# Mutating a minibinder against an AB hydrolase-1 domain-containing protein

Target, an AB hydrolase-1 domain-containing protein from leotiomyceta (possibly a single domain of it): MATLQTVQTQFASVDGVNVAYRRFGKQNTFPLLYVNHLRGSIDVLDPLLFNIIAKIREVILYDSFGIGHSEGAVPDSTIAMASIATKLLAAVGVSKVDVIGFSMGGRVAQILAWDYPQLVHNPPLETA

Starting binder, 68 residues: SDKEEIIEELVEALPKMIYDFIKNSGEVTIVVNPNFTIPAFDFDPDDEDDVSEEKIEEVAEKIVKFLM

Modelled complex:
């Protein structure tokens, strides 16, 4: 099985900007989109954690505009960051995901869930 | 079983990542889908009582449940 360290970085064009991403892990109906913290790149992620997650979920990781191996400039809002994520998913042929985000990535994940509910898989509600 | 072993690995790995984000950023928001949202954390480096290890482990276990 591919790991974070062994999977090849791929590129997709989003509004004319090359976006670096990696996609690996156990094939399932809904990939897991991980939305990184502000200025976080794939290269700084903990491979142990994501390799464990990849044993049970297909994972999509990406460098947003102006980060890591992606072109462009860092967006000036979390709304813009969410729009980029939706376009990346469309470019790679993904129409529905589970999403998790930390820190600023968590705010982007909230925007994805609120503004793009058709894109975000909506499991049955449990008491939190 | 393989599933139980993977759960144990995640429960051990996630708290460290969460703790490292809190310590380095002073603020962590963790969000998982609209119907399963884990509360955001604010961390003051001068007040370590804001987030306990028990709370971090509880959050990590909720994330594991979502991933499974």
């Amino acid at each position: 099985m591919a790991t974070l360290q062994t999977v090849q970085t791929q590129f997709a064009s989003v509004d004319g900007v090359n976006v670096a991403y990696r996609r690996f892990g156990k094939q399932n109906t809904f990939p897991l989109l991980y939305v990184n913290h502000l200025r976080g790149s794939i290269d700084v992620l903990d491979p142990l954690l994501f390799n464990i997650i990849a044993k049970i979920r297909e994972v999509i990781l990406y460098d947003s505009f102006g980060i890591g191996h992606s072109e462009g400039a860092v967006p000036d809002s979390t709304i813009a960051m969410a729009s980029i994520a939706t376009k990346l998913l469309a470019a790679v042929g993904v129409s529905k995901v589970d999403v998790i985000g930390f820190s600023m990535g968590g705010r982007v994940a909230q925007i994805l869930a609120w503004d793009y509910p058709q894109l975000v898989h909506n499991p049955p509600l449990e008491t939190a | 079983s393989d599933k139980e072993e993977i759960i144990e690995e995640l429960v051990e790995a996630l708290p460290k990542m969460i703790y490292d984000f809190i310590k380095n950023s002073g603020e962590v928001t963790i969000v998982v889908n609209p119907n399963f949202t884990i509360p955001a954390f604010d961390f003051d480096p001068d007040d370590e009582d804001d987030v306990s290890e028990e709370k971090i482990e509880e959050v990590a276990e909720k994330i594991v449940k979502f991933l499974m």

All structures and binding outcomes here were computed, and none was measured.

## Mutant 1: L14→Y, F21→Y, E27→M

This mutant was predicted to bind worse than the starting design. In the binder's first helix, L14 had rested on target L49 and F21 on target H37 and F102, while loop residue E27 had formed a salt bridge with target R107. Methionine cannot supply that charge, but the mutant could not be placed reliably, so the cause stayed open. The starting design remained the running best.

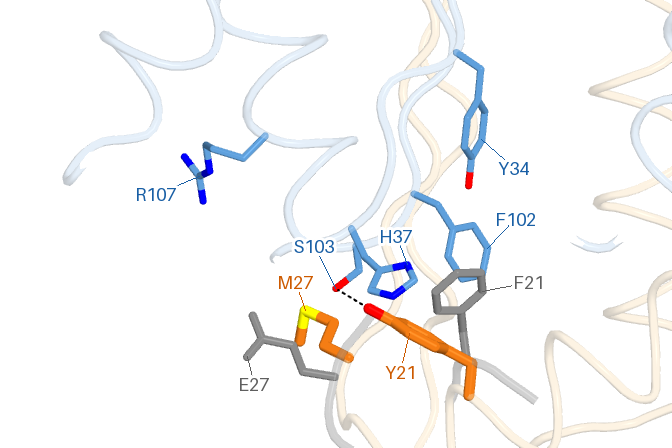
F21→Y and E27→M near target H37, F102 and R107, with old side chains in gray, new ones in orange and target residues in blue. These views use one predicted model apiece and draw its polar contacts as dashes; a bond that most other predictions lack is treated as absent in the text.

## Mutant 2: P34→R

Computed binding went up with P34→R. In the loop after the binder's first strand, proline had touched target A113 and V120. Arginine kept A113 and reached target W114 and N122 instead of V120. Its longer, flexible side chain may have suited this edge of the site better than a rigid ring. The mutant became the running best.

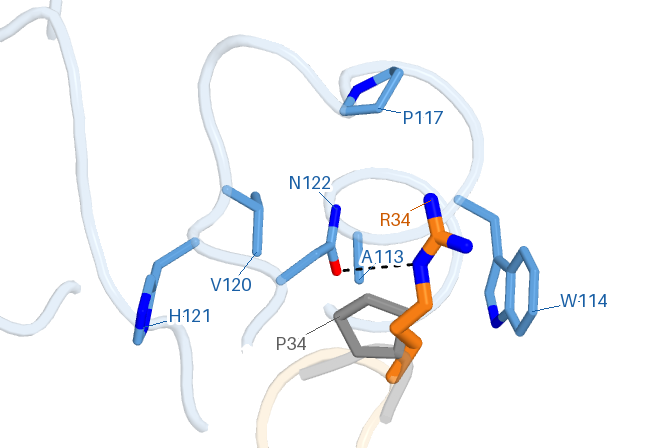
P34→R beside target A113, W114, V120 and N122.

## Mutant 3: M17→T, F21→L, N33→I, F36→N

Together, these mutations were predicted to boost binding. On the binder's first strand, I33 gave up asparagine's hydrogen bonds to target D98 and H121, kept the backbone pairing with target V99, and nestled among V99, A109 and V120, a nonpolar patch suited to isoleucine. In the binder's loop, F36 had made no lasting contact, whereas N36 met target H121 and hydrogen-bonded to the backbone of N122.

The smaller helix residues covered less: T17 retained target L49 and F102, and L21 only F102. No single mutation could be credited, and all four were carried forward.

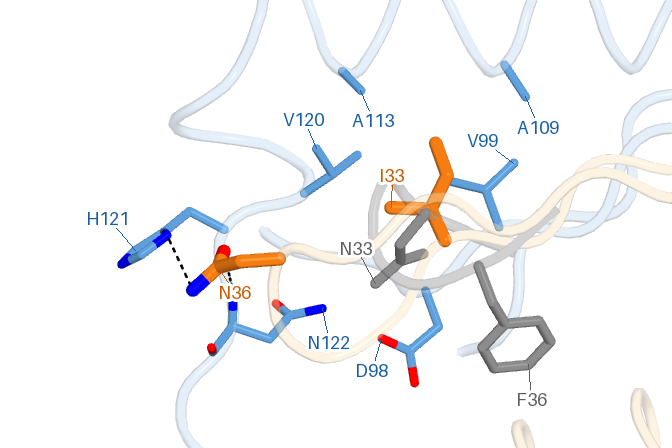
N33→I and F36→N among target V99, A109, V120, H121 and N122.

## Mutant 4: L21→P, I30→R, V31→K, V32→I

By the model, this mutant was far less likely to bind. No dependable pose emerged. Binder I30 had lain against target I100 and F102, and binder V31 against target G106, A109 and Q110, so charges had been put into largely nonpolar surroundings. Proline could also have distorted the first helix. All four mutations were dropped.

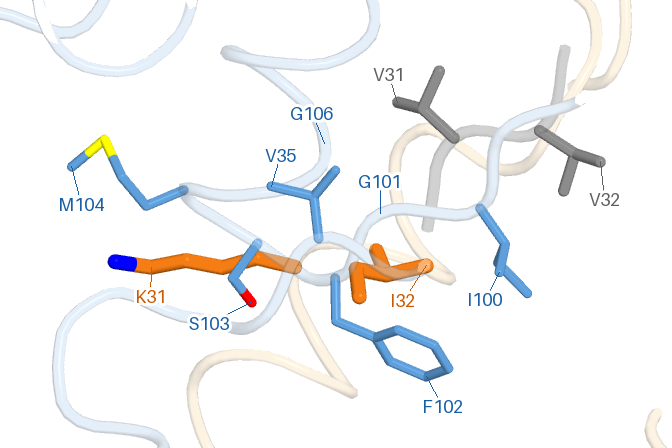
V31→K and V32→I, laid onto the earlier design's pose, near target I100, G101, F102 and G106.

## Mutant 5: I6→V, I30→L, I38→N

This combination was expected to hurt binding badly. Binder V6 still touched target K55 and I56. On the strand, L30 left target I100 and F102 for G106 and a backbone hydrogen bond with S103, while in the loop N38 lost isoleucine's contact with target A113. Weaker nonpolar packing was a plausible cause, and the running best stood.

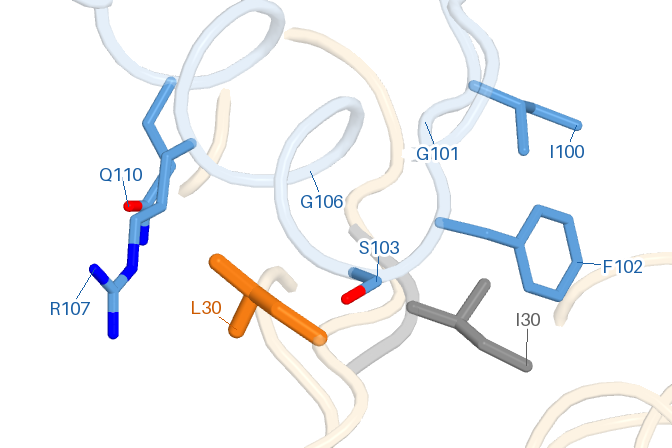
I30→L near target I100, F102, S103 and G106.

## Mutant 6: V32→T, D42→H

The pair was predicted to bind better. Binder T32, branched like valine and similarly suited to a strand, stayed against target I100. Position 42, on the second strand, made no lasting contact with either side chain. Elsewhere, binder F66 gained target L32, D98 and I100, but the contacts gave no clear explanation. This became the running best.

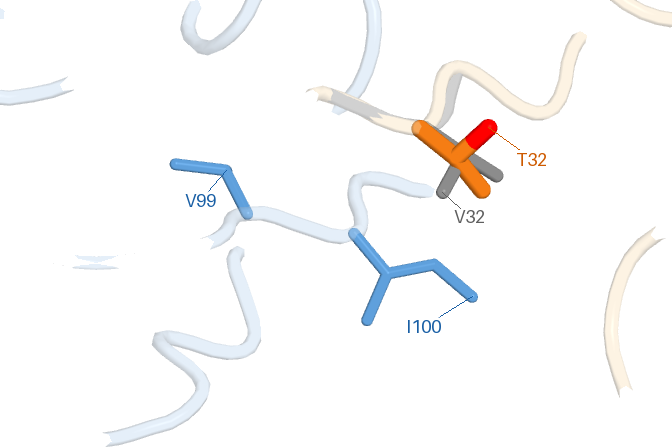
V32→T beside target V99 and I100.

## Mutant 7: R34→A, I38→V

Computed binding fell steeply with these two mutations. By now, binder R34 had shifted into a salt bridge with target D98, despite the like charge of target R57 nearby. Alanine lost that bridge and only grazed target H121 and P123. Binder V38 met target Q110 in place of A113, and binder N35 lost its hydrogen bond to target N122. The shorter side chains may have loosened the loop, and neither was kept.

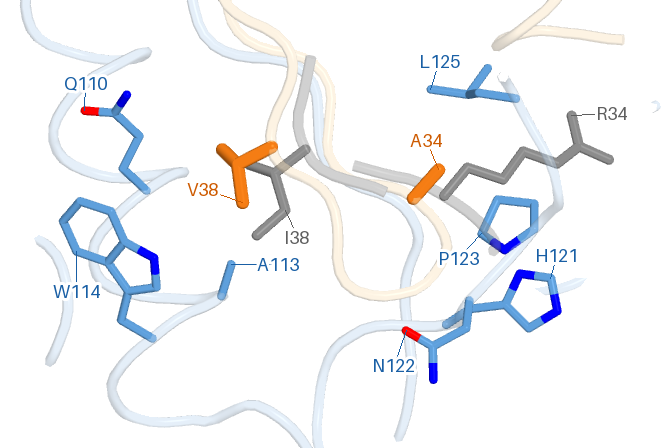
R34→A and I38→V near target Q110, A113, H121 and P123.

## Mutant 8: I30→Y, V31→R

This mutant was predicted to bind much worse. Binder Y30 preserved the contacts with target I100 and F102. Binder R31 hydrogen-bonded to target Q110, but lost A109 and brought its positive charge close to target R107. Binder I33 also lost its backbone pairing with target V99, suggesting that the larger side chains had disturbed the strand. Both were discarded.

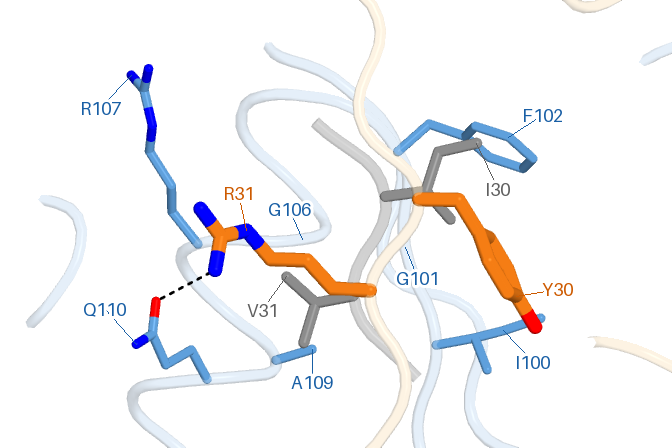
I30→Y and V31→R among target I100, F102, R107, A109 and Q110.

## Mutant 9: K3→L

K3→L left computed binding about the same. Near the start of the binder's first helix, lysine had made no persistent contact, and leucine merely brushed target I56. The position seemed too peripheral for a nonpolar side chain to add much, so K3 stayed.

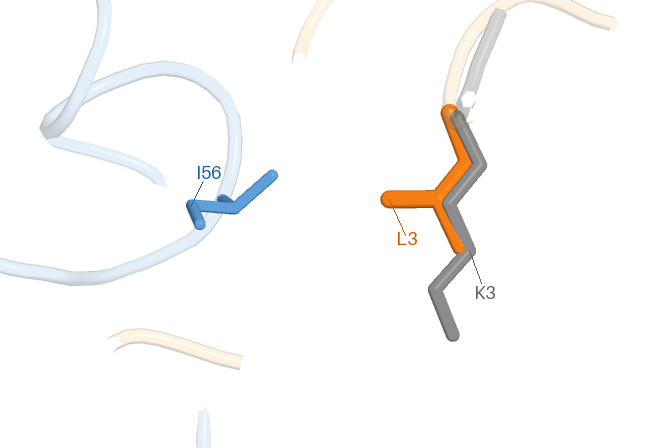
K3→L near target I56.

## Mutant 10: F66→Y

The model rated F66→Y about as likely to bind as the running best. In the binder's second helix, phenylalanine had touched target L32, D98 and I100, whereas tyrosine held no stable contact. Those contacts appeared dispensable, or were offset by shifts such as binder L10 regaining target I53. F66 was retained.

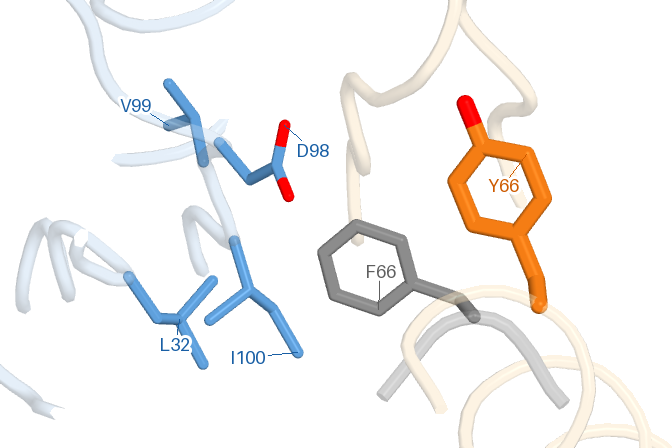
F66→Y near target L32, D98 and I100.

## Mutant 11: F66→V, L67→E

These mutations were predicted to diminish binding sharply. Binder V66 only skimmed target N28. Binder L67 had touched target I53 and made a backbone hydrogen bond to R57, but E67 lay against target H121 instead. Since mutant 10 had tolerated losing the F66 contacts, a charge in place of the nonpolar L67 was the likelier problem, though it was not tested alone. The running best was unchanged.

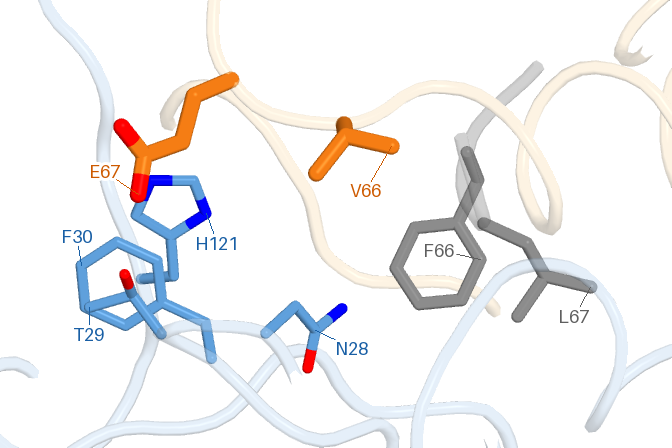
F66→V and L67→E, with the old binder laid onto the new pose, near target N28 and H121.

## Mutant 12: R34→D, N36→T

This pair made binding much less likely, by the model. Binder D34 lost the salt bridge to target D98, whose charge it now shared, and scarcely reached target N122. Binder T36 lost asparagine's light contact with target H121 and N122. As in mutant 7, removing R34 coincided with losing the hydrogen bond from binder N35 to target N122. Neither mutation was kept.

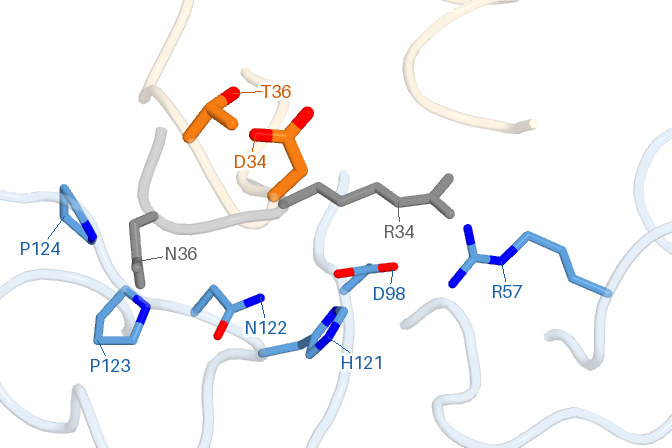
R34→D and N36→T near target R57, D98, H121 and N122.

## Mutant 13: A40→L

Predicted binding hardly moved with A40→L. On the binder's second strand, both side chains made only glancing contact with target Q110, so the added bulk apparently found nothing to fill. Binder N35 again lost its bond to target N122, suggesting that this loss alone did not explain mutants 7 and 12. A40 stayed.

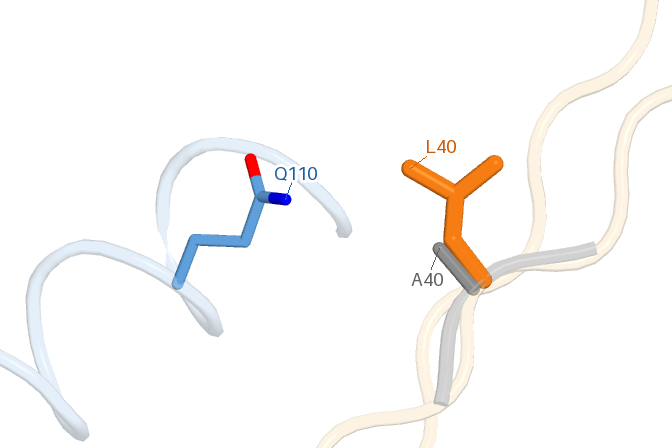
A40→L beside target Q110.

## Mutant 14: E9→Q, L10→W, S25→E

These three mutations in the first helix were expected to help binding. Binder L10 had touched only target I52, whereas W10 spread across I52, I53 and I56, a nonpolar helix face suited to a broad ring. Binder E25 added a hydrogen bond to target S103, where serine had made no lasting contact. Binder Q9 kept target I52 but gave up the salt bridge with K55.

Elsewhere, binder A13, T17 and L21 gained target L49, F102 and H37, respectively, while binder F66 lost its contacts. The first helix may have settled more fully, and the set became the running best.

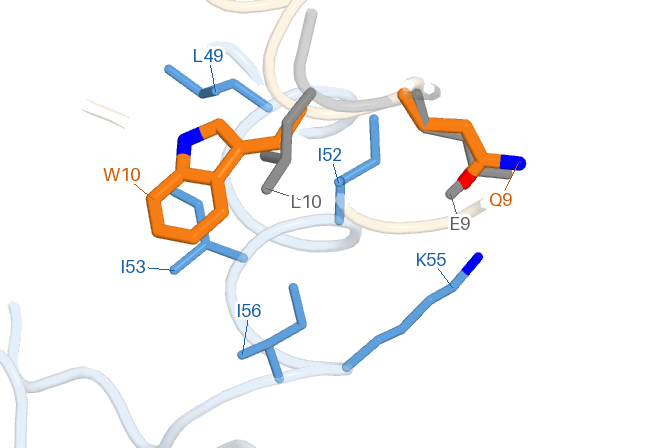
E9→Q and L10→W against target I52, I53, K55 and I56.

## Mutant 15: L67→Y

Computed binding dropped heavily with L67→Y alone. Binder L67 had sat against target L32 and I100, with a backbone hydrogen bond to R57. Tyrosine kept L32 and I100, added target D98, and traded the R57 bond for one to the backbone of target V99. The contact changes did not clearly explain so large a drop, although a bulky, polar-tipped ring may have fitted poorly. L67 was retained.

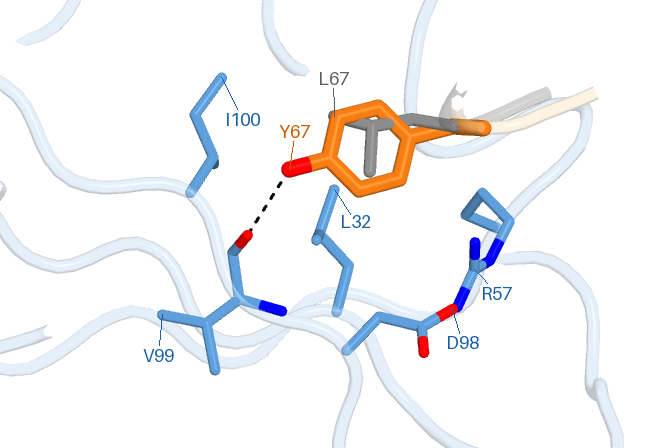
L67→Y among target L32, R57, D98, V99 and I100.

## Mutant 16: W10→I, N36→L

This mutant was predicted to bind far worse. Binder I10 still reached target I52, I53 and I56, but the contacts that binder A13, T17 and L21 had gained in mutant 14 disappeared. Binder L36 touched target P117 and H121 but could not reproduce asparagine's hydrogen bond to the backbone of target N122. Either loss could have mattered, and both mutations were dropped.

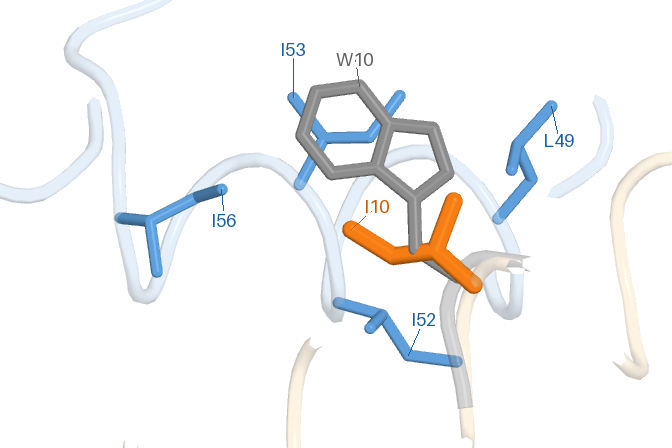
W10→I against target L49, I52, I53 and I56.

## Mutant 17: Q9→L, T17→Y, I38→F, M68→L

Together, these were expected to hurt binding severely. Binder L9 kept target I52, Y17 added a hydrogen bond to target Y34, F38 added target W114, and L68 sat more firmly on target I56. These gains did not explain the outcome, though binder N36 lost its bond to the backbone of target N122, perhaps because the new rings displaced the loop. None was carried forward.

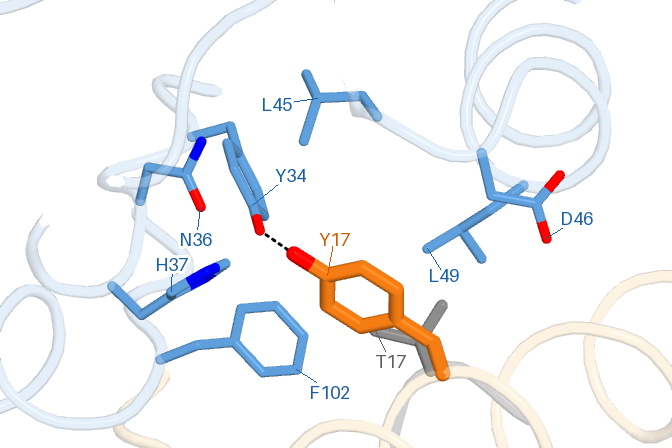
T17→Y near target Y34, L49 and F102.

## The final design

Mutant 14 was the overall best, with a confidently modelled interface and far better predicted binding than the start. It carried E9→Q, L10→W, M17→T, F21→L, S25→E, V32→T, N33→I, P34→R, F36→N and D42→H.

Final binder: SDKEEIIEQWVEALPKTIYDLIKNEGEVTIVTIRNNTIPAFHFDPDDEDDVSEEKIEEVAEKIVKFLM

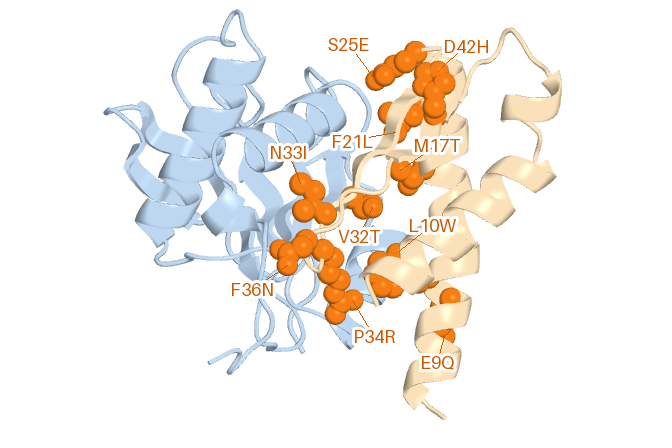
The final complex, with the target in pale blue, the binder in pale orange and side chains that differ from the start as orange spheres.

## What this target wants from a binder

The predictions favored a binder strand whose backbone paired, at positions 29, 31 and 33, with target S103, G101 and V99. Its preferred side chains were branched: I30 against target I100 and F102, V31 and I33 near target A109, and T32 on target I100.

Along the binder's first helix, they favored nonpolar coverage of target L49, I52, I53 and I56 by I6, W10, A13 and L14, with modest T17 and L21 at target F102 and polar E25 at target S103. In the binder's loop, they favored a positive R34 near target D98, a hydrogen-bonding N36 at target N122 and a nonpolar I38 on target A113. The second helix did best with L67 against target L32 and I100.

The predictions argued against charges at binder positions 30, 31 and 67, tyrosine at 67, and short or acidic side chains at 34, while the mutations tried at 3, 40 and, on its own, 66 mattered little. Apart from P34→R and L67→Y, the gains and losses came from grouped mutations, so most of these preferences remained inferences. Extra contacts alone did not ensure better predicted binding.